Tuning a minibinder against a Streptomyces CATRA-associated small protein

The starting design is a helical minibinder of 94 residues that rests its second and third helices against the target, a CATRA-Associated Small Protein domain-containing protein from Streptomyces. All structures and outcomes here are computed, not measured.

Target sequence: MDLGEAPGSGPVDDDEWSQLRATAVAVMSELKLRELSAQRWSSAAGVLGRLADATASADLAVMTAVIDDLRLLTVIRVKHVDKQPAPREVQERLDVLIASLNARGREPRAAAGPPGGG

Starting design: SDDSVTSAELDYLERERRRAQRAGNNSLTVAIEVLIEAADTVNASDEEDDLEEVLTALELLEPILQRKGFFRFLPLVRRIMRIVRRKLRRARAQ

A model of the two together, with the target as the first chain:
């Protein structure tokens, strides 16, 4: 229930960005567990590059779009095609990006949410 | 007629996939690929597990298409979902 969430606690960008970071981490963690076609993993590498750029710029709209692109890549295919775990390069990028987003959750970046800021 | 995705619908999706690919719209290209895979599965399988996976995929795809503004594909997504639900009801009646 979003009622009681602090609607006036801080800038809307800080709350939305924190939620998008958590969502991106969750989607990437799920992606690490999936088996996809080689073509889908190639597409994932491109999307992860865009995620890195969105993270560096803290761009809410691009992060939202990237999360949707990642979700599209994880959609289960029912036909019998050779599926594989993420190639090593993609696994490494996922690990780096997950760690980066988790570290940013601990650092002040947009001066979000000082206690008692009113 | 309502038990399958038609060859005309599949031809349309393939043309739109190619158009999106040439335009460099990678998210739309993947979305259409998902839709083609769903349609092919619906046409090829009556198995409950396959149909449940297709329905789950389409339920994820529909709001993504809405957020990205790819509204022209929503009627077909919804038509395929109706076919899947009808086929699921038949599979479960056994």
């Amino acid at each position: 229930m979003d009622l009681g969430e602090a609607p006036g606690s801080g800038p809307v960008d800080d709350d939305e960005w924190s939620q998008l970071r958590a969502t991106a981490v969750a989607v990437m963690s799920e992606l690490k567990l999936r088996e996809l076609s080689a073509q889908r993993w190639s597409s994932a590498a491109g999307v992860l590059g865009r995620l890195a750029d969105a993270t560096a710029s803290a761009d809410l709209a691009v992060m939202t779009a990237v999360i949707d692109d990642l979700r599209l890549l994880t959609v289960i295919r029912v036909k019998h095609v050779d599926k594989q775990p993420a190639p090593r390069e993609v696994q490494e990028r996922l690990d780096v990006l997950i760690a980066s987003l988790n570290a940013r959750g601990r650092e002040p970046r947009a001066a979000a949410g000082p206690p008692g800021g009113g | 007629s309502d038990d399958s995705v038609t060859s005309a619908e599949l031809d349309y999706l393939e043309r739109e996939r190619r158009r999106a690919q040439r335009a460099g719209n990678n998210s739309l290209t993947v979305a259409i690929e998902v839709l083609i895979e769903a349609a092919d599965t619906v046409n090829a399988s009556d198995e409950e597990d396959d149909l449940e996976e297709v329905l789950t995929a389409l339920e994820l795809l529909e709001p993504i298409l809405q957020r990205k503004g790819f509204f022209r594909f929503l009627p077909l997504v919804r038509r395929i979902m109706r076919i899947v639900r009808r086929k699921l009801r038949r599979a479960r009646a056994q």

On the binder's helix 2, V30 and V34 cover the target's L72, L73 and V75. Binder E37 forms a salt bridge with target R40 and leans on R77, while binder T41 meets target V78. Along helix 3, the binder's E53, A57, L60 and I64 follow the target from loop residues I76 and V75 back to helical residues L72, R71 and D68. Binder R67 pairs with target D68, close to the like-charged R71, and binder K68 pairs with target D69 and hydrogen bonds to the backbone of A65.

Each variant is built on the current lead, the best design so far, and compared with it. Mutations always refer to the binder.

1. L60W, within the binder's helix 3, is predicted to strongly disfavor binding. The leucine lies against the target's R71 and V75, whereas tryptophan keeps only V75. A new hydrogen bond from binder S27 to target D69 does not make up the difference. The broad, rigid ring probably fits this spot less well than leucine.

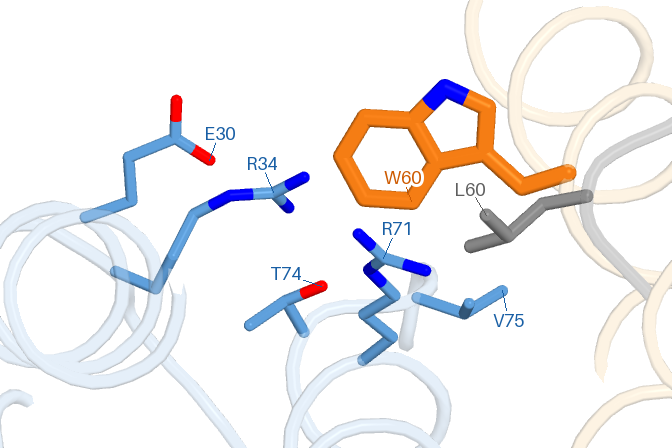
L60W near target R34, R71, T74 and V75, with the old side chain in gray, the new one in orange and target residues in blue. These views use one predicted model apiece and draw its polar contacts as dashes; the text follows the consensus of the predictions, so the two can differ.

2. For R67A+K68M, the forecast is a severe impairment. These mutations remove the positive charges that pair with the target's D68 and D69, and the binder can no longer be placed reliably. Losing the salt bridges is a plausible cause, though this variant cannot say which mutation matters more.

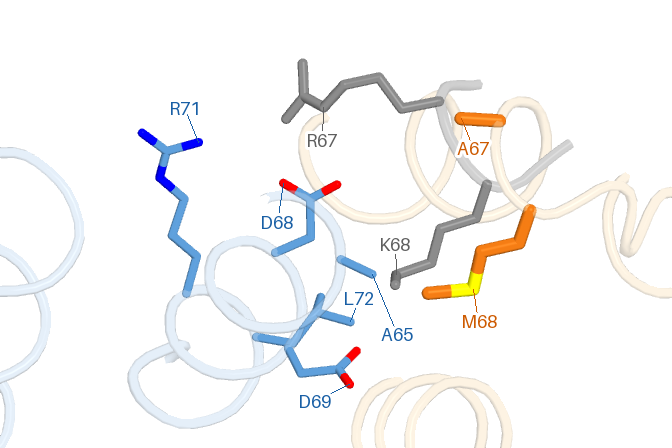
R67A+K68M beside target A65, D68, D69, R71 and L72.

3. Introducing I64M decreases the binder's predicted affinity. Isoleucine in helix 3 touches both D68 and L72 of the target, while methionine reaches only L72, and nearby binder L60 loses target R71. The bond from binder S27 to target D69 appears here too. A compact, branched side chain seems to support this patch better than a flexible one.

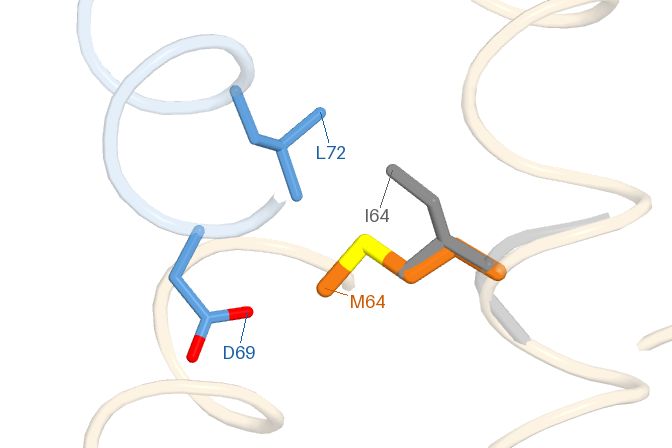
I64M near target D69 and L72, with the old binder laid onto the new pose.

4. The E33Y+E37R variant's engagement with the target likely fades. Binder E33 only brushes target Q39, but E37 has a salt bridge with target R40 and a contact with R77. Both new side chains settle against target I76 instead, as does binder V34, while binder E53 loses it. Reversing the charge opposite R40 is a natural suspect, although the tyrosine may share the blame.

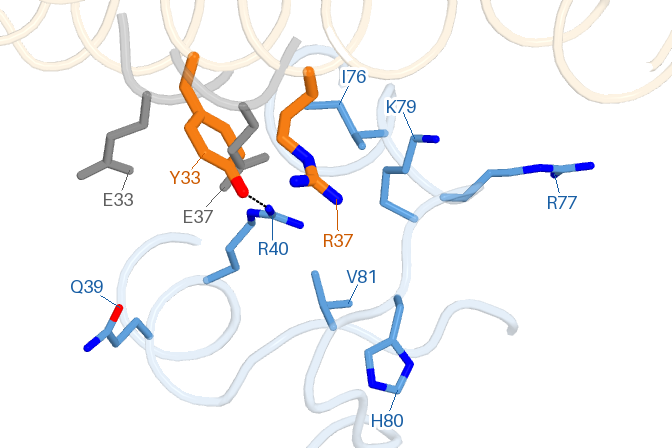
E33Y+E37R with target Q39, R40, I76 and R77 among the surrounding residues.

5. D50V+E53V, in helix 3, is expected to disfavor binding. Binder D50 grazes target V78 and E53 rests against I76, yet neither valine stays in touch with the target. Greasy side chains might seem a good match for those loop residues, but valine may simply be too short to reach them.

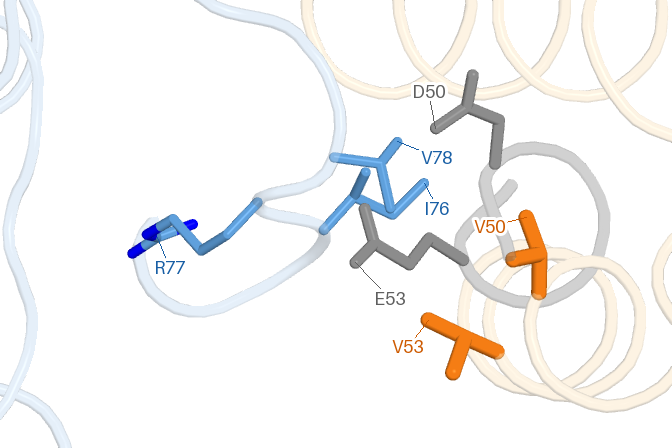
D50V+E53V facing target I76, R77 and V78.

6. R67P is a probable impairment, and a large one. The arginine that pairs with target D68 is gone, and the complex has no dependable modelled arrangement. Proline both removes the charge and tends to disrupt a helix, so either effect could be responsible. Still, both variants so far that lack binder R67 lose their placement.

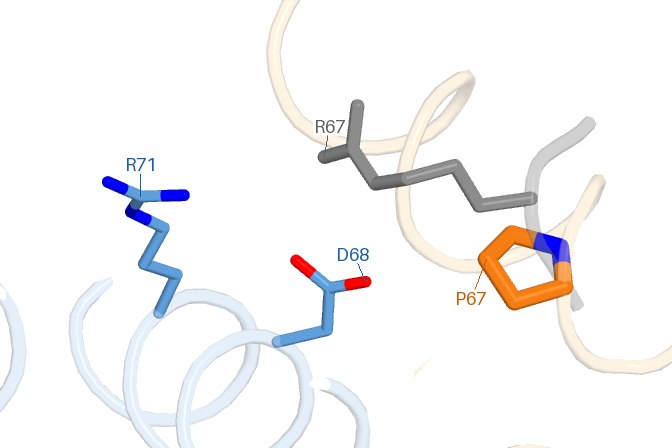
R67P near target D68 and R71, with the variant laid onto the earlier design's pose.

7. Introducing T41P+K68R leaves predicted affinity about unchanged. Arginine reproduces lysine's salt bridge with target D69 and its hydrogen bond to the A65 backbone, while proline gives up the threonine's contact with target V78. Elsewhere, binder S27 and L60 gain target D69 and L72, respectively. The lost contact may be minor or offset by these gains. The starting design remains the current lead.

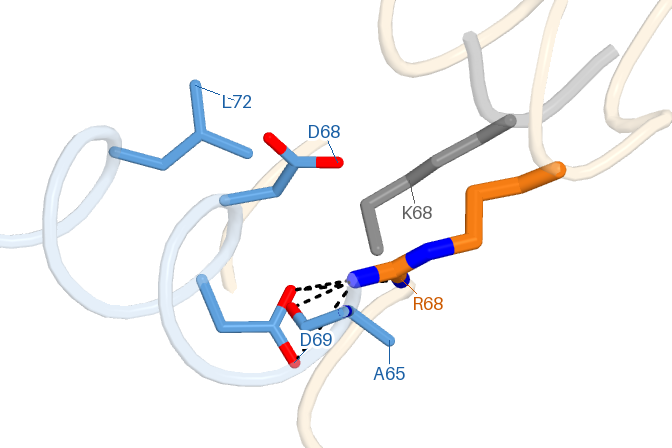
K68R beside target A65, D68, D69 and L72.

8. With E37D+K68M, engagement likely weakens. The shorter acid keeps the salt bridge to target R40 but loses R77. Methionine only skims target D69, without either of lysine's polar bonds, although binder S27 picks up D69. Either mutation could explain the decline. This variant still docks with K68M, which points toward R67A as the bigger problem in variant 2.

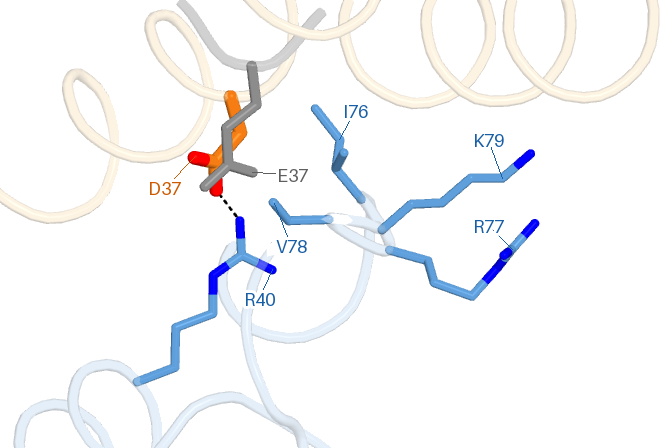
E37D near target R40, I76, R77, V78 and K79.

9. L60Q is predicted to disfavor binding. Glutamine loses target R71 and hardly reaches V75, and new contacts from binder S27 to target D69 and binder K68 to target D68 do not compensate. Together with L60W, this suggests that the site wants a nonpolar side chain of moderate size.

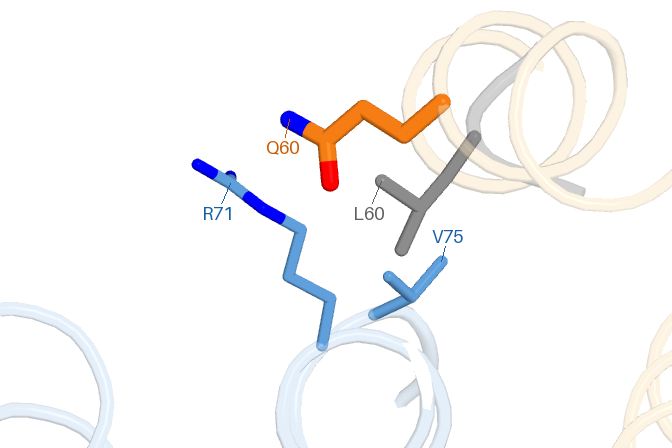
L60Q opposite target R71 and V75.

10. E53D is a probable improvement. Shortening this helix 3 acid gives up its contact with target I76 and leaves just a light touch on R77. The gains lie elsewhere: binder N26 meets target G46, binder S27 hydrogen bonds to target D69, and binder L60 reaches target L72. The smaller side chain may let the binder settle differently, though the S27 bond also appears in losing variants and is unlikely to be the whole explanation. E53D becomes the current lead.

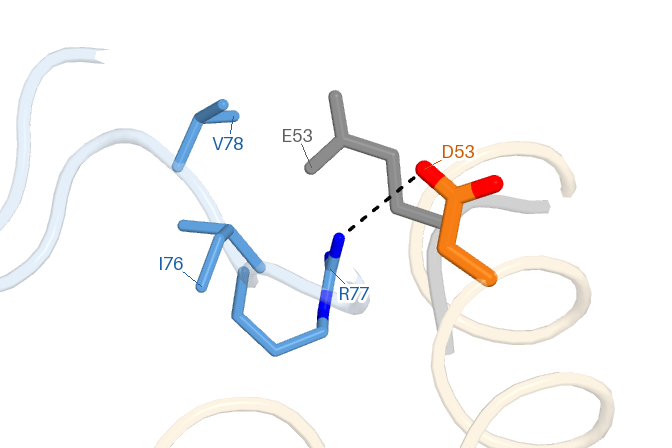
E53D beside target I76, R77 and V78.

11. Adding T41Q+I64W lowers predicted affinity. Binder position 41 merely trades a faint contact with target H80 for one with V78. Tryptophan keeps target D68 and L72 and even adds a hydrogen bond to D69. On helix 2, however, the binder's N26, E33 and V34 lose the target's G46, S43 and L72, respectively. The bulky ring may prop the partners apart, but its effect is not separated from that of T41Q.

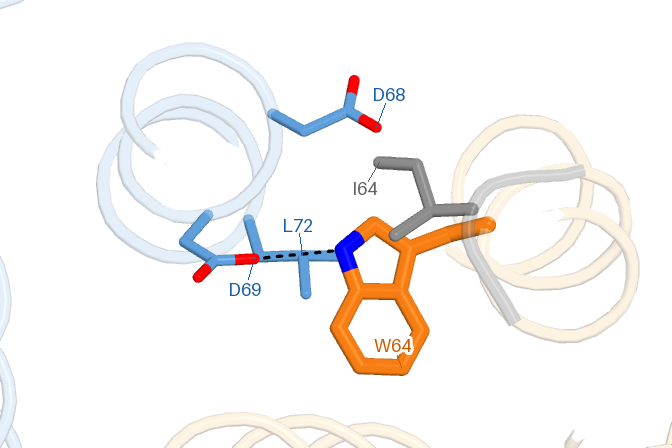
I64W against target D68, D69 and L72.

12. The V77S variant's hold on the target likely loosens. Binder position 77 sits in helix 4 and has no lasting contact with the target as either valine or serine. Even so, the binder shifts and loses the same helix 2 contacts as in variant 11. The effect is presumably indirect, perhaps because valine helps support the binder's own fold.

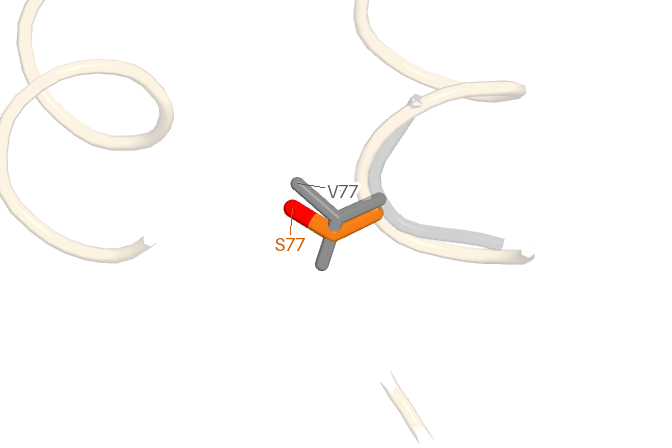
V77S, with the old binder laid onto the new pose and no target residue close enough to draw.

13. E37D+K68N is computed to favor binding. Aspartate keeps the salt bridge with target R40 and adds contact with I76. Asparagine gives up lysine's bonds to target D69 and A65 and makes no lasting replacement. The contacts do not readily explain the gain, but they suggest that the lysine's salt bridge is dispensable. Both mutations join E53D in the current lead.

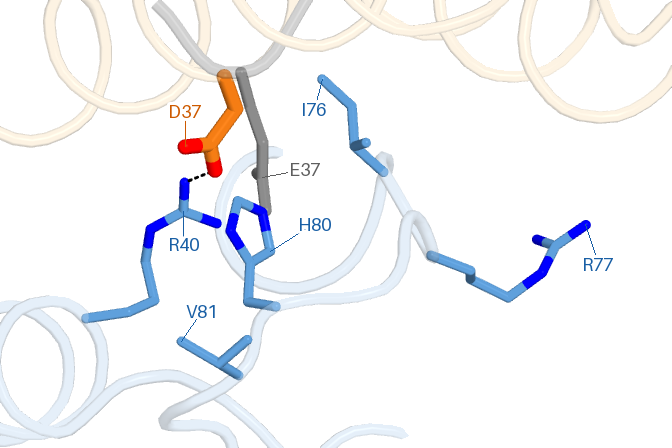
E37D near target R40, I76, R77, H80 and V81.

14. D37E, which restores the original glutamate, is a probable improvement by a wide margin. The longer acid keeps target R40 and I76 and adds a salt bridge to K83 in a target loop, so extra reach is the likely advantage. The binder's E33, D50 and D53 also gain contacts with the target's R40, V78 and I76, respectively. This becomes the current lead. It differs from variant 10 only by K68N, so that mutation is a predicted gain in its own right.

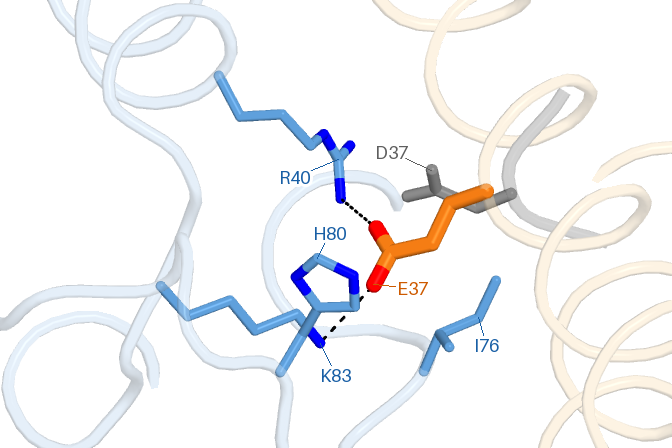
D37E with target R40, I76, H80 and K83.

15. Introducing D50E+A57T sharply decreases predicted affinity. Binder D50 rests against target V78, whereas glutamate only grazes K79. Binder A57 fits against target V75 and I76, and threonine keeps just I76. Farther away, binder V30 gains target D69, but binder R17 loses target Q39 and binder N26 loses its bond to the target's S43 backbone. Either enlargement on helix 3 could be unseating the binder.

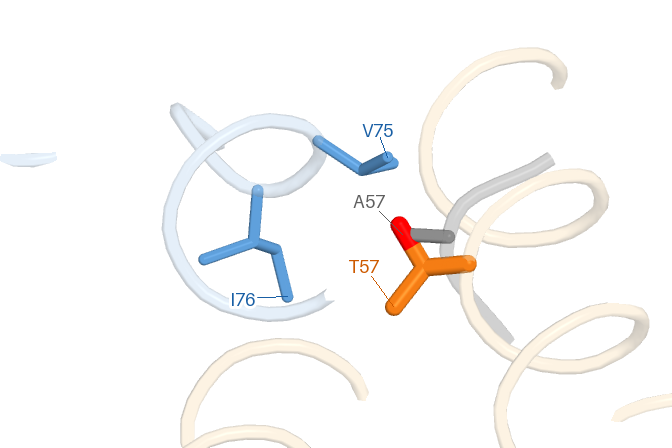
A57T beside target V75 and I76.

16. With D50N+R67P, engagement likely falls steeply. The current lead has binder D50 against target V78 and binder R67 paired with target D68, but this variant finds no trustworthy placement. R67P alone has the same effect in variant 6, so little can be concluded about D50N.

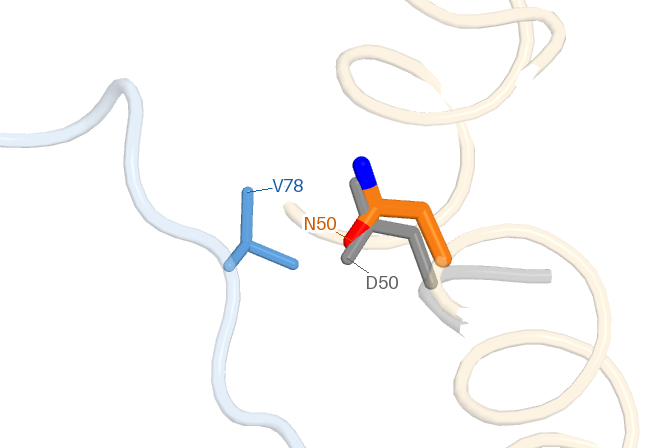
D50N near target V78.

17. A31P+E37D, both in helix 2, is predicted to strongly disfavor binding. Aspartate keeps target R40 but loses K83 and I76, as variant 14 would suggest. Proline, like the alanine before it, makes only glancing contact near target L72, and it may distort the helix. Binder N26 slips from target S43 and G46 toward R50, and binder R17 loosens on target Q39. A new salt bridge from binder D50 to target K79 does not rescue the variant.

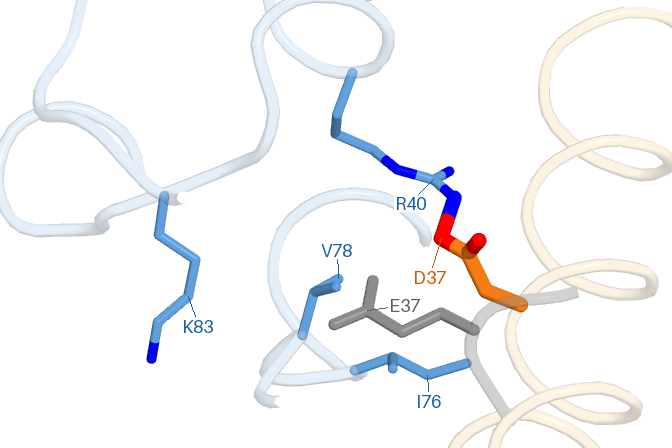
E37D near target R40, I76, V78 and K83.

18. For V34I, a large impairment is probable. Valine in helix 2 nestles against target L72 and V75. Isoleucine keeps L72 but exchanges V75 for R40 and L73. Binder V30 and E37 gain some packing, while binder R17 and N26 lose their hydrogen bonds to target Q39 and S43. One extra carbon appears to be enough to change how the binder sits, which suggests a very tight site.

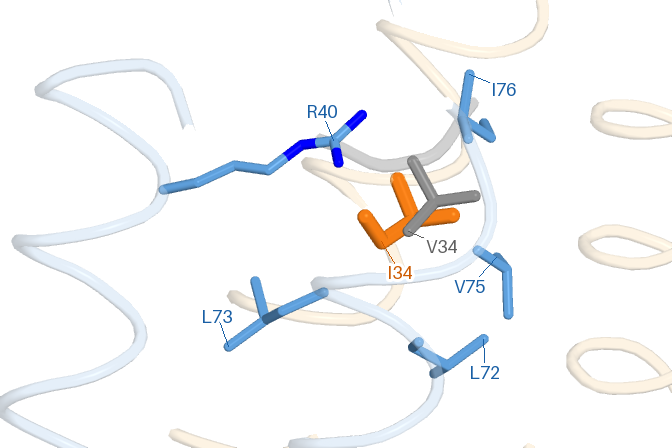
V34I among target R40, L72, L73, V75 and I76.

19. Introducing A38G leaves predicted affinity essentially unchanged. This helix 2 position only skims target I76 with either residue, so the alanine's methyl group seems to contribute little. The mutation is not carried forward.

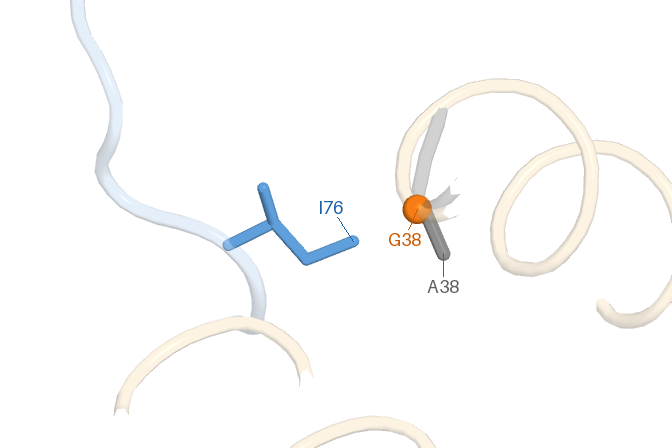
A38G beside target I76.

The best design overall is variant 14, which carries E53D+K68N and is predicted to bind far better than the starting design, with a confidently modelled interface.

Final design: SDDSVTSAELDYLERERRRAQRAGNNSLTVAIEVLIEAADTVNASDEEDDLEDVLTALELLEPILQRNGFFRFLPLVRRIMRIVRRKLRRARAQ

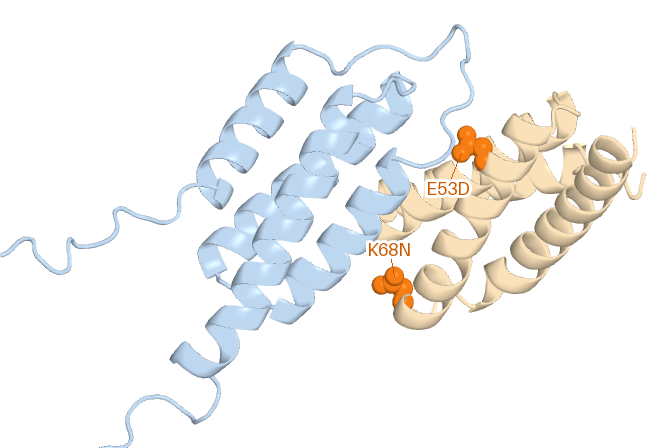
The whole final complex, with the target in pale blue, the binder in pale orange and the side chains that differ from the start as orange spheres.

For this target, the predictions favor a closely fitted nonpolar center. The binder's V30, V34, A57, L60, L61 and I64 cover the target's L72, L73, V75 and I76. Where tested, the original sizes fare best: valine at 34, leucine at 60 and isoleucine at 64, and probably alanine at 57.

Around that center, they favor polar side chains of the right length. Binder position 37 wants glutamate to span target R40 and K83, with binder E33 also pairing with R40. Position 53 does best with the shorter aspartate, which in the final design hydrogen bonds to the backbone of target R77 and V78, beside binder D50. Position 67 should keep its arginine opposite target D68, while 68 does better with neutral asparagine than with lysine. The binder's R17, N26 and S27 complete the rim with hydrogen bonds to the target's Q39, S43 and D69.

Binder positions 38 and 41 look comparatively tolerant. The changes to avoid are extra bulk in the center, a polar residue at 60, loss of the long acid at 37, replacement of R67, and serine in place of the binder's V77, even though it lies away from the interface.